# A nanobody against a cupin domain from Verticillium longisporum

The starting design is a 126-residue nanobody that rests all three of its binding loops, CDR1, CDR2 and CDR3, on a cupin type-2 domain-containing protein from Verticillium longisporum. Every structure and binding outcome here comes from prediction, and none from measurement.

Target sequence: MPLRGPVSVTAYKKSTAEIVQIGPMTGYIYEDGSHTDTRVGCATLEIPPGVKGPPMHWHRFHDELFFIVKGTVRFSTPEGDTDLQAGELMVVPPRAVHTFSNPSETEGAEFYMTATPGYYIDYFRMLGKITADRAKLTTAETEHLMALFGTYPPEVESEP

Starting nanobody: QVQLQESGGGLVQAGGSLRLSCAASGNTNSISAMGWYRQAPGKERELVASISWFGLTNYADSVKGRFTISRDNAKNTVYLQMNSLKPEDTAVYYCAAATGPSWFAVEIEESEYVYWGQGTQVTVSS

Numbering runs sequentially along each chain, without an antibody numbering scheme. In CDR1, Thr28 and Asn29 hydrogen-bond to the target loop that includes Lys52 and Met56. In CDR2, Trp53 lies against that same loop, and Phe54 reaches the target's Ile22 and helical Leu127. CDR3 sets Trp103 and Phe104 on largely nonpolar target surface, then pairs its backbone with the target's Leu137. This design is the current lead until a mutant improves on it.

## The CDR3 and CDR2 surfaces

What happens on changing threonine 99 to isoleucine in CDR3? Predicted affinity is essentially unchanged. Both side chains only graze the target's Glu155, so exchanging a hydroxyl for hydrocarbon probably has little to act on.

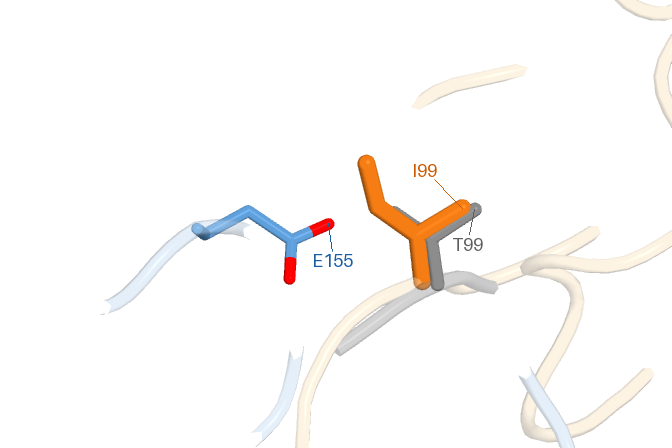
Threonine 99 to isoleucine near the target's Glu155, with the old side chain in gray, the new one in orange and target residues in blue. Only one of the repeated predictions is pictured each time, with dashes for its possible hydrogen bonds; the text counts only contacts that most of the models share.

How does alanine 105 to leucine, further along CDR3, fare? Predicted binding is weaker. Alanine sits lightly beside the target's Leu137, Thr138, Thr139 and Thr142. Leucine presses on Leu137, and the binder's Glu107 gains a salt bridge to the target's Lys136, but Asn29 in CDR1 loses several contacts. Extra bulk here may shift the whole nanobody.

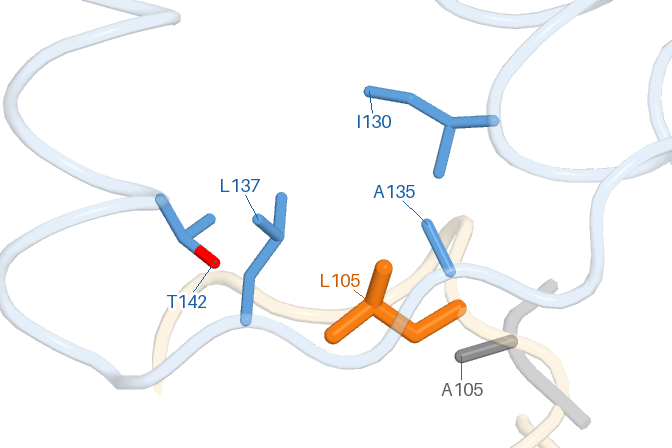
Alanine 105 to leucine beside the target's Leu137 and Thr142, with the old binder laid onto the new pose.

What about phenylalanine 54 to lysine in CDR2? Predicted affinity is much lower. The ring lies against the target's Ile22, Gly23, Leu127 and Thr131, whereas the lysine mutant cannot be placed reliably on the target. A charged group is probably costly on this mostly nonpolar patch.

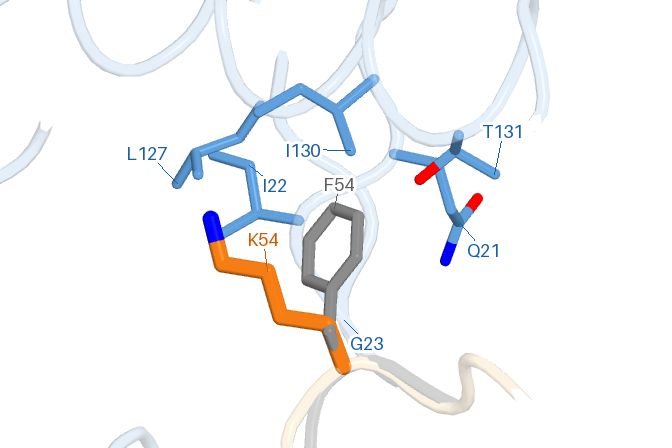
Phenylalanine 54 to lysine near the target's Ile22, Leu127 and Thr131, with the mutant laid onto the earlier design's pose.

What follows from changing glycine 100 to glutamate in CDR3? The replacement is predicted to be very harmful. Glycine just brushes the target's Glu155, while glutamate finds no lasting partner, and CDR1 loses hydrogen bonds. Repulsion from Glu155 could be responsible, as could the loss of glycine's backbone freedom.

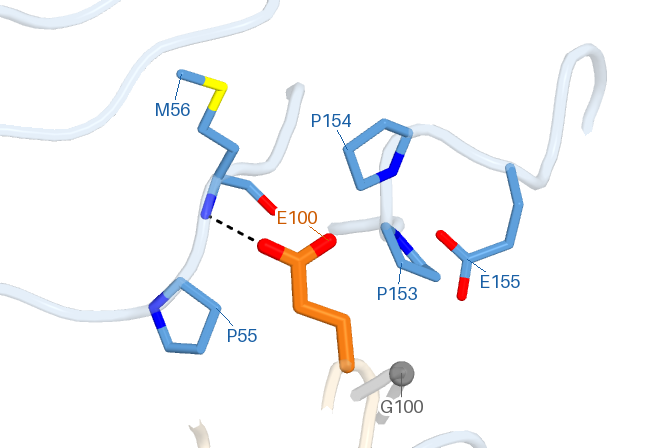
Glycine 100 to glutamate near the target's Pro153, Pro154 and Glu155.

Does tryptophan 103 to histidine in CDR3 make a difference? Predicted binding stays about the same. The smaller ring keeps the target's Pro54 and Pro55 but gives up His57 and Met146. New contacts from the binder's Ser102 and Ala105 to the target's Thr142 may compensate.

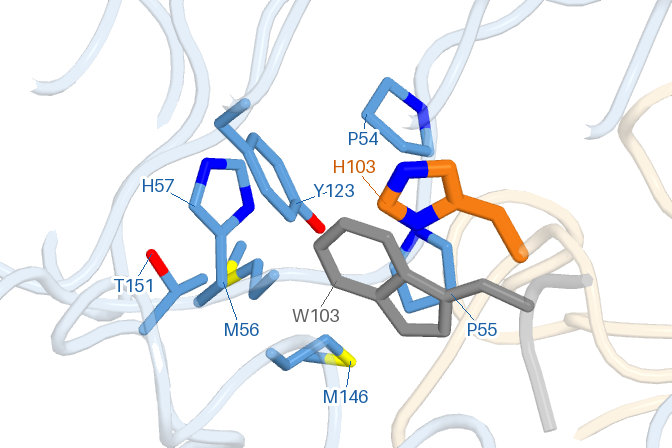
Tryptophan 103 to histidine beside the target's Pro54, Pro55, His57 and Met146.

And next door, phenylalanine 104 to methionine? This mutant has lower predicted affinity. Phenylalanine nestles among the target's Leu127, Ile130, Leu137, Thr142, Leu145 and Met146. Methionine no longer reaches Ile130, Leu145 or Met146, suggesting that a broad ring fills this hydrophobic site better than a slender, flexible chain.

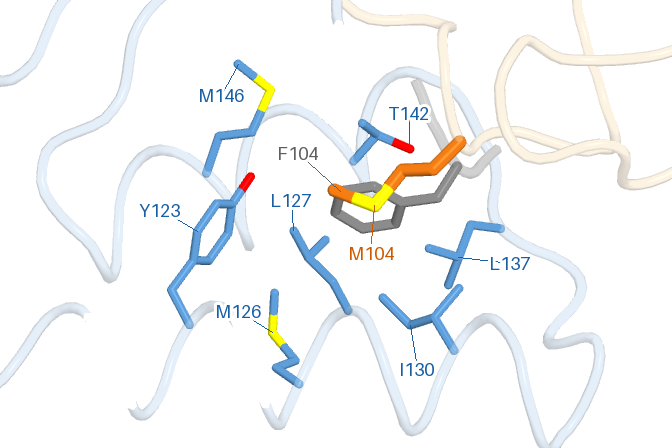
Phenylalanine 104 to methionine among the target's Leu127, Ile130, Leu137 and Met146.

## The edges of the interface

What does glutamate 112 to aspartate do, late in CDR3? Predicted binding is stronger, and this mutant becomes the current lead. Both acids touch and hydrogen-bond to the target's Thr139. The differences lie nearby: the binder's Ser102 now hydrogen-bonds to Thr139, and Phe104 reaches the target's Met126. The shorter side chain may let the loop settle more closely.

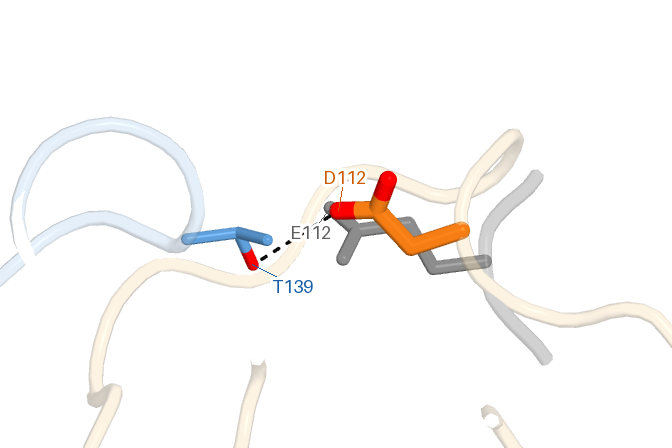
Glutamate 112 to aspartate beside the target's Thr139.

Over in CDR1, what comes of asparagine 29 to leucine? The replacement is predicted to be harmless, though it brings no gain. Contact with the target's Thr99 disappears, as does the bond from the binder's Thr28 to the target's Lys52. The hydrogen bond to the target's Met56 survives, and since it joins two backbones, it needs no particular side chain.

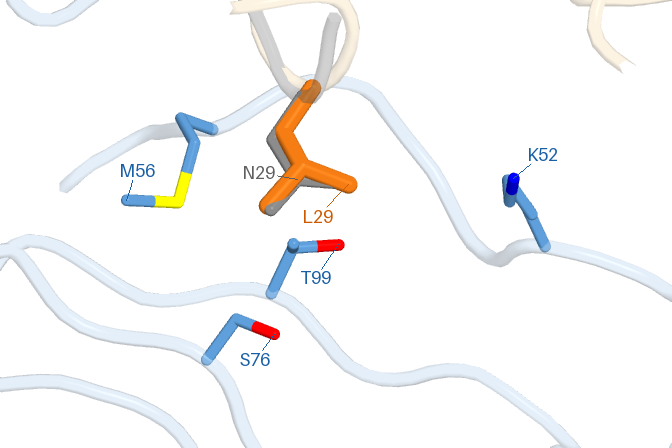
Asparagine 29 to leucine near the target's Lys52, Met56, Ser76 and Thr99.

Back in CDR3, how does aspartate 112 to valine compare? Predicted affinity holds roughly level, so aspartate stays. Valine still touches the target's Thr139 but cannot hydrogen-bond through its side chain. Compactness may therefore matter more here than charge or that bond.

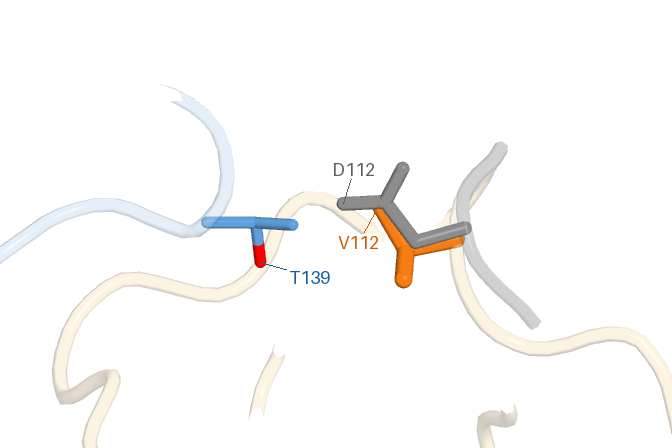
Aspartate 112 to valine next to the target's Thr139.

## Facing the target's helices

What is the effect of proline 101 to isoleucine in CDR3? Predicted binding is far weaker. Proline rests on the target's Thr139, Glu143 and Met146. Isoleucine trades Thr139 for Pro153, while the binder's Asn29 loses its backbone bond to the target's Met56. A side chain that branches close to the backbone may seat the loop poorly.

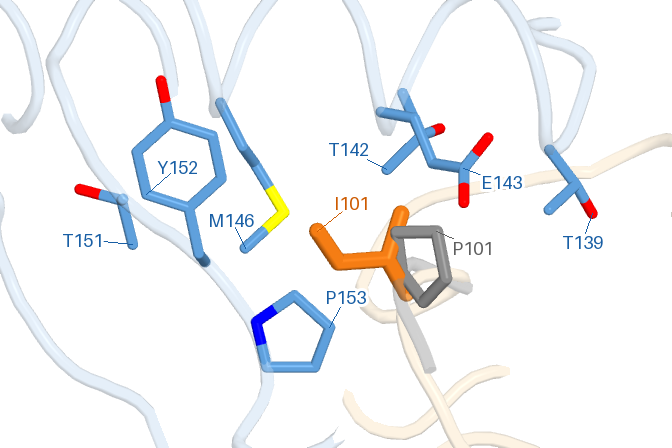
Proline 101 to isoleucine among the target's Thr139, Glu143, Met146 and Pro153.

In CDR2, what happens with phenylalanine 54 to tyrosine? Predicted affinity is much lower. The ring still meets the target's Ile22, Gly23 and Leu127 but loses Thr131. That modest difference hardly explains so large a drop, though the added hydroxyl may be hard to accommodate on a nonpolar surface.

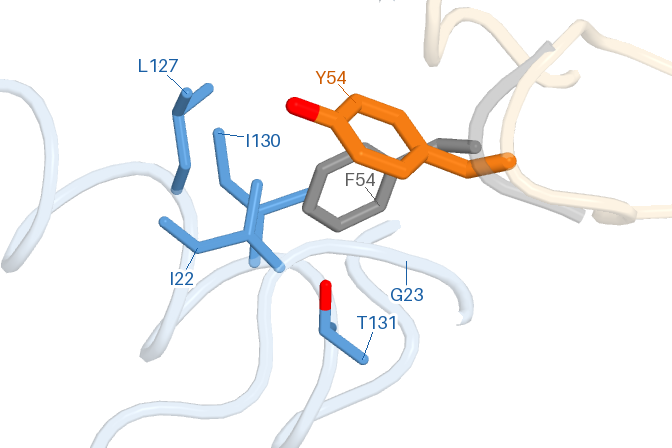
Phenylalanine 54 to tyrosine by the target's Ile22, Gly23, Leu127 and Thr131.

How does CDR3 respond to glutamate 107 to aspartate? This replacement is predicted to be very harmful. Glu107 pairs its backbone with the target's Leu137 and Thr139. Aspartate bonds to Thr139 in a different way and loses the pairing with Leu137, while the binder's Pro101 and Ser102 also lose contacts. The loop appears to slip in this mutant.

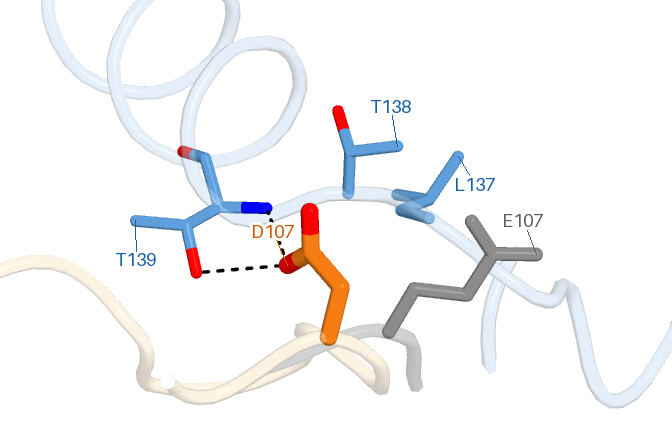
Glutamate 107 to aspartate alongside the target's Leu137, Thr138 and Thr139.

What about proline 101 to tyrosine? Predicted affinity is higher, making this the current lead. Tyrosine gives up the target's Thr139 but keeps Glu143 and Met146, extends to Pro153 and Val156, and adds a backbone hydrogen bond to Thr142. Isoleucine also reaches Pro153, so the benefit more likely comes from the ring's wider coverage and the new bond.

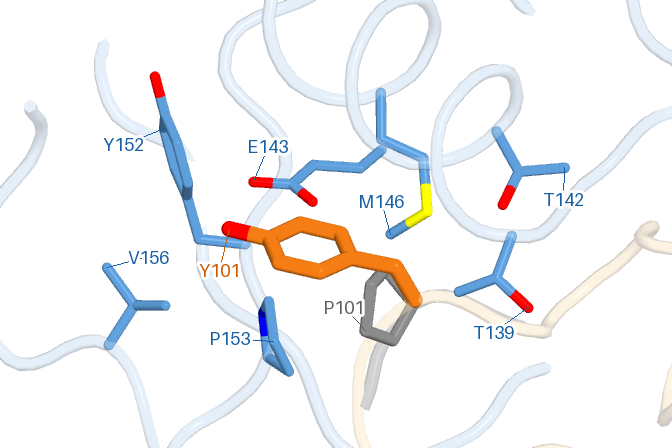
Proline 101 to tyrosine near the target's Thr142, Met146, Pro153 and Val156.

Where does phenylalanine 54 to leucine leave the design? It is predicted to be helpful, and the mutant takes over as the current lead. Leucine keeps the target's Ile22 and trades Gly23, Leu127 and Thr131 for Ile130. The binder's Trp53 now meets Leu127, while its Leu56 and Thr57 engage the target's Arg134. A smaller hydrophobic group seems to let the rest of CDR2 fit better.

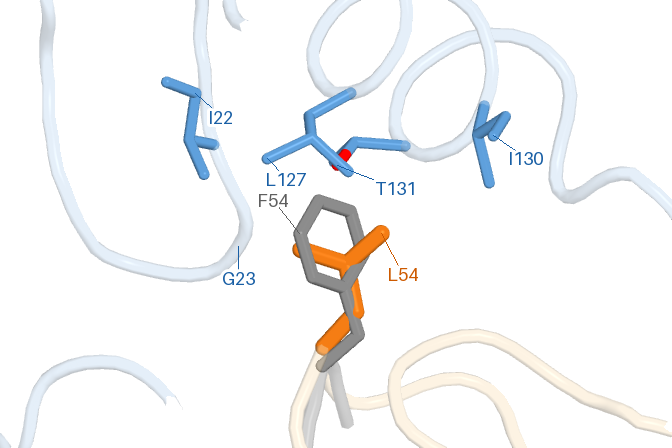
Phenylalanine 54 to leucine near the target's Ile22, Leu127 and Ile130.

What if the side chain goes altogether, with leucine 54 to glycine? Predicted binding becomes far weaker. Glycine loses the target's Ile22 and Ile130 and only skims Pro24, and the binder's Trp53 comes away from Leu127. The patch apparently needs some nonpolar bulk to cover it.

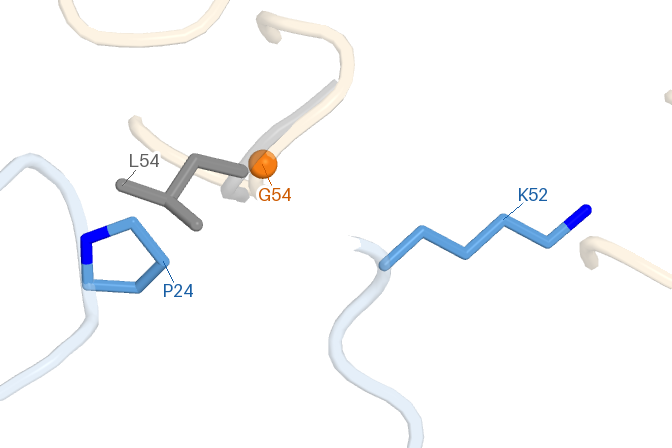
Leucine 54 to glycine near the target's Pro24 and Lys52, with the old binder laid onto the new pose.

## CDR3 along the target's loop and helix

What does glutamate 107 to aspartate do now that the binder carries Tyr101 and Leu54? Predicted affinity barely moves, and glutamate stays. This time aspartate preserves the backbone pairing with the target's Leu137 and Thr139 and the contact with Thr138. The pairing seems to count for more than the choice of acid, and the intervening replacements may help hold it in place.

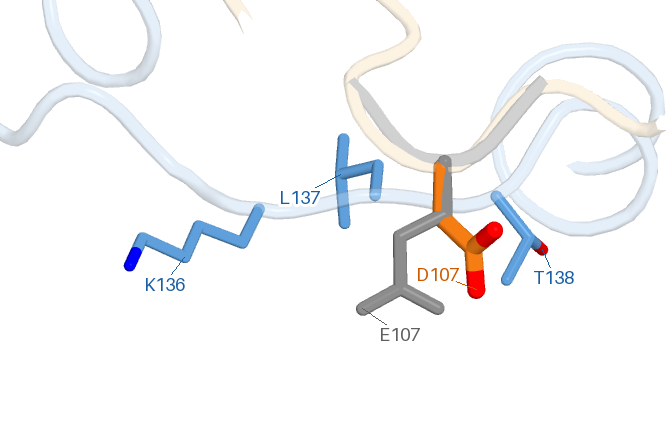
Glutamate 107 to aspartate beside the target's Lys136, Leu137 and Thr138.

And alanine 105 to leucine in this same background? Here predicted affinity is much lower. Leucine presses on the target's Leu137, Thr138 and Thr139, which alanine only brushes, but the binder's Thr57, Tyr101 and Ser102 all lose hydrogen bonds to the target. In both backgrounds, closer local contact seems to come at the expense of the wider fit.

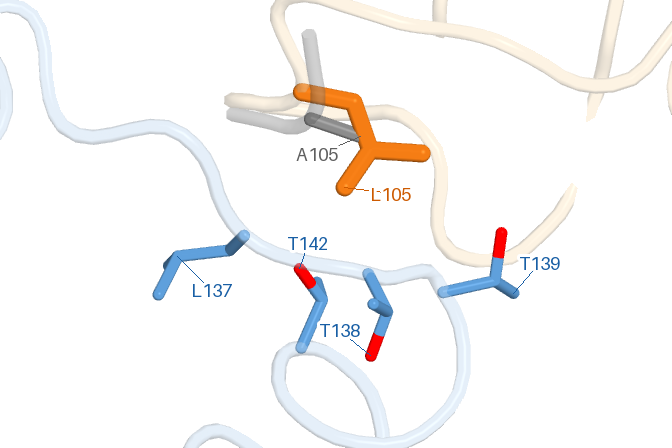
Alanine 105 to leucine by the target's Leu137, Thr138, Thr139 and Thr142.

What comes of tyrosine 101 to lysine? Predicted binding is weaker. Lysine touches the target's Thr139 and Glu143 but loses Met146, Pro153, Val156 and the backbone bond to Thr142. A positive charge near Glu143 apparently cannot make up for the ring's coverage.

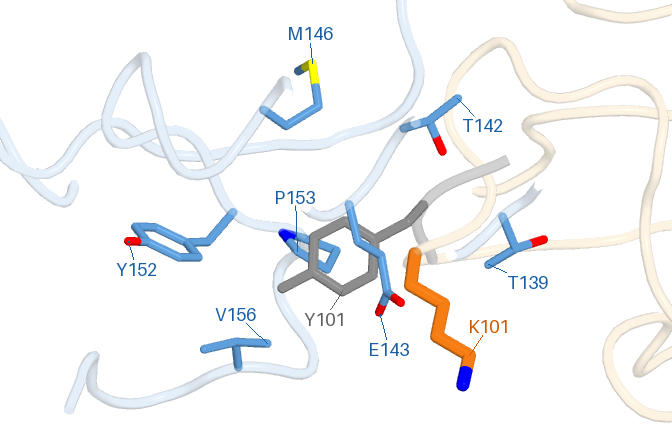
Tyrosine 101 to lysine near the target's Glu143, Met146, Pro153 and Val156.

## The whole interface

The best design carries forward glutamate 112 to aspartate, proline 101 to tyrosine and phenylalanine 54 to leucine. Its predicted affinity is much higher than that of the starting nanobody, and its interface is modelled with confidence.

Final nanobody: QVQLQESGGGLVQAGGSLRLSCAASGNTNSISAMGWYRQAPGKERELVASISWLGLTNYADSVKGRFTISRDNAKNTVYLQMNSLKPEDTAVYYCAAATGYSWFAVEIEESDYVYWGQGTQVTVSS

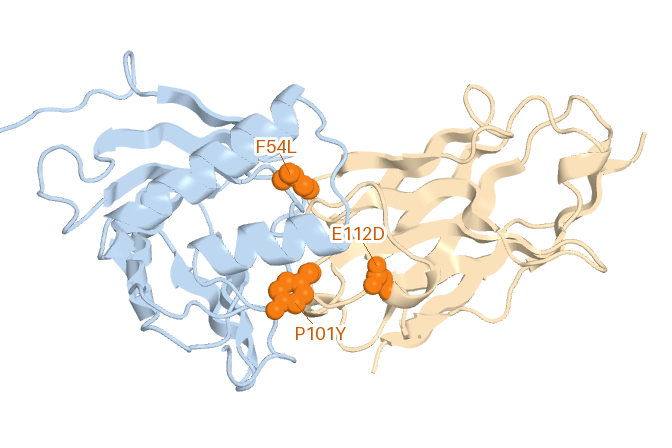
The final complex, with the target in pale blue, the binder in pale orange and the side chains that differ from the start as orange spheres.

The predictions favor a binder that covers this target's nonpolar patches with well-fitted side chains. At binder position 54, that means leucine against the target's Ile22 and Ile130, while lysine, tyrosine and glycine are best avoided. At 101, tyrosine does better than proline, isoleucine or lysine, spanning the target's Met146, Pro153 and Val156. At 104, phenylalanine suits the hydrophobic site around the target's Leu127 and Leu137 better than methionine. The binder's Trp53 and Trp103 cover the target's Pro54 and Pro55, although histidine also serves at 103.

Around these anchors, the predictions favor keeping the binder's Gly100 and Ala105 small, with a compact residue such as aspartate or valine at 112. They also favor preserving the backbone pairing of the binder's Val106 and Glu107 with the target's Leu137 and Thr139. Binder positions 29 and 99 tolerate the nonpolar replacements tried, without benefit. The main things to avoid are charge on the nonpolar patches and bulk that gains a local contact while loosening the rest of the interface.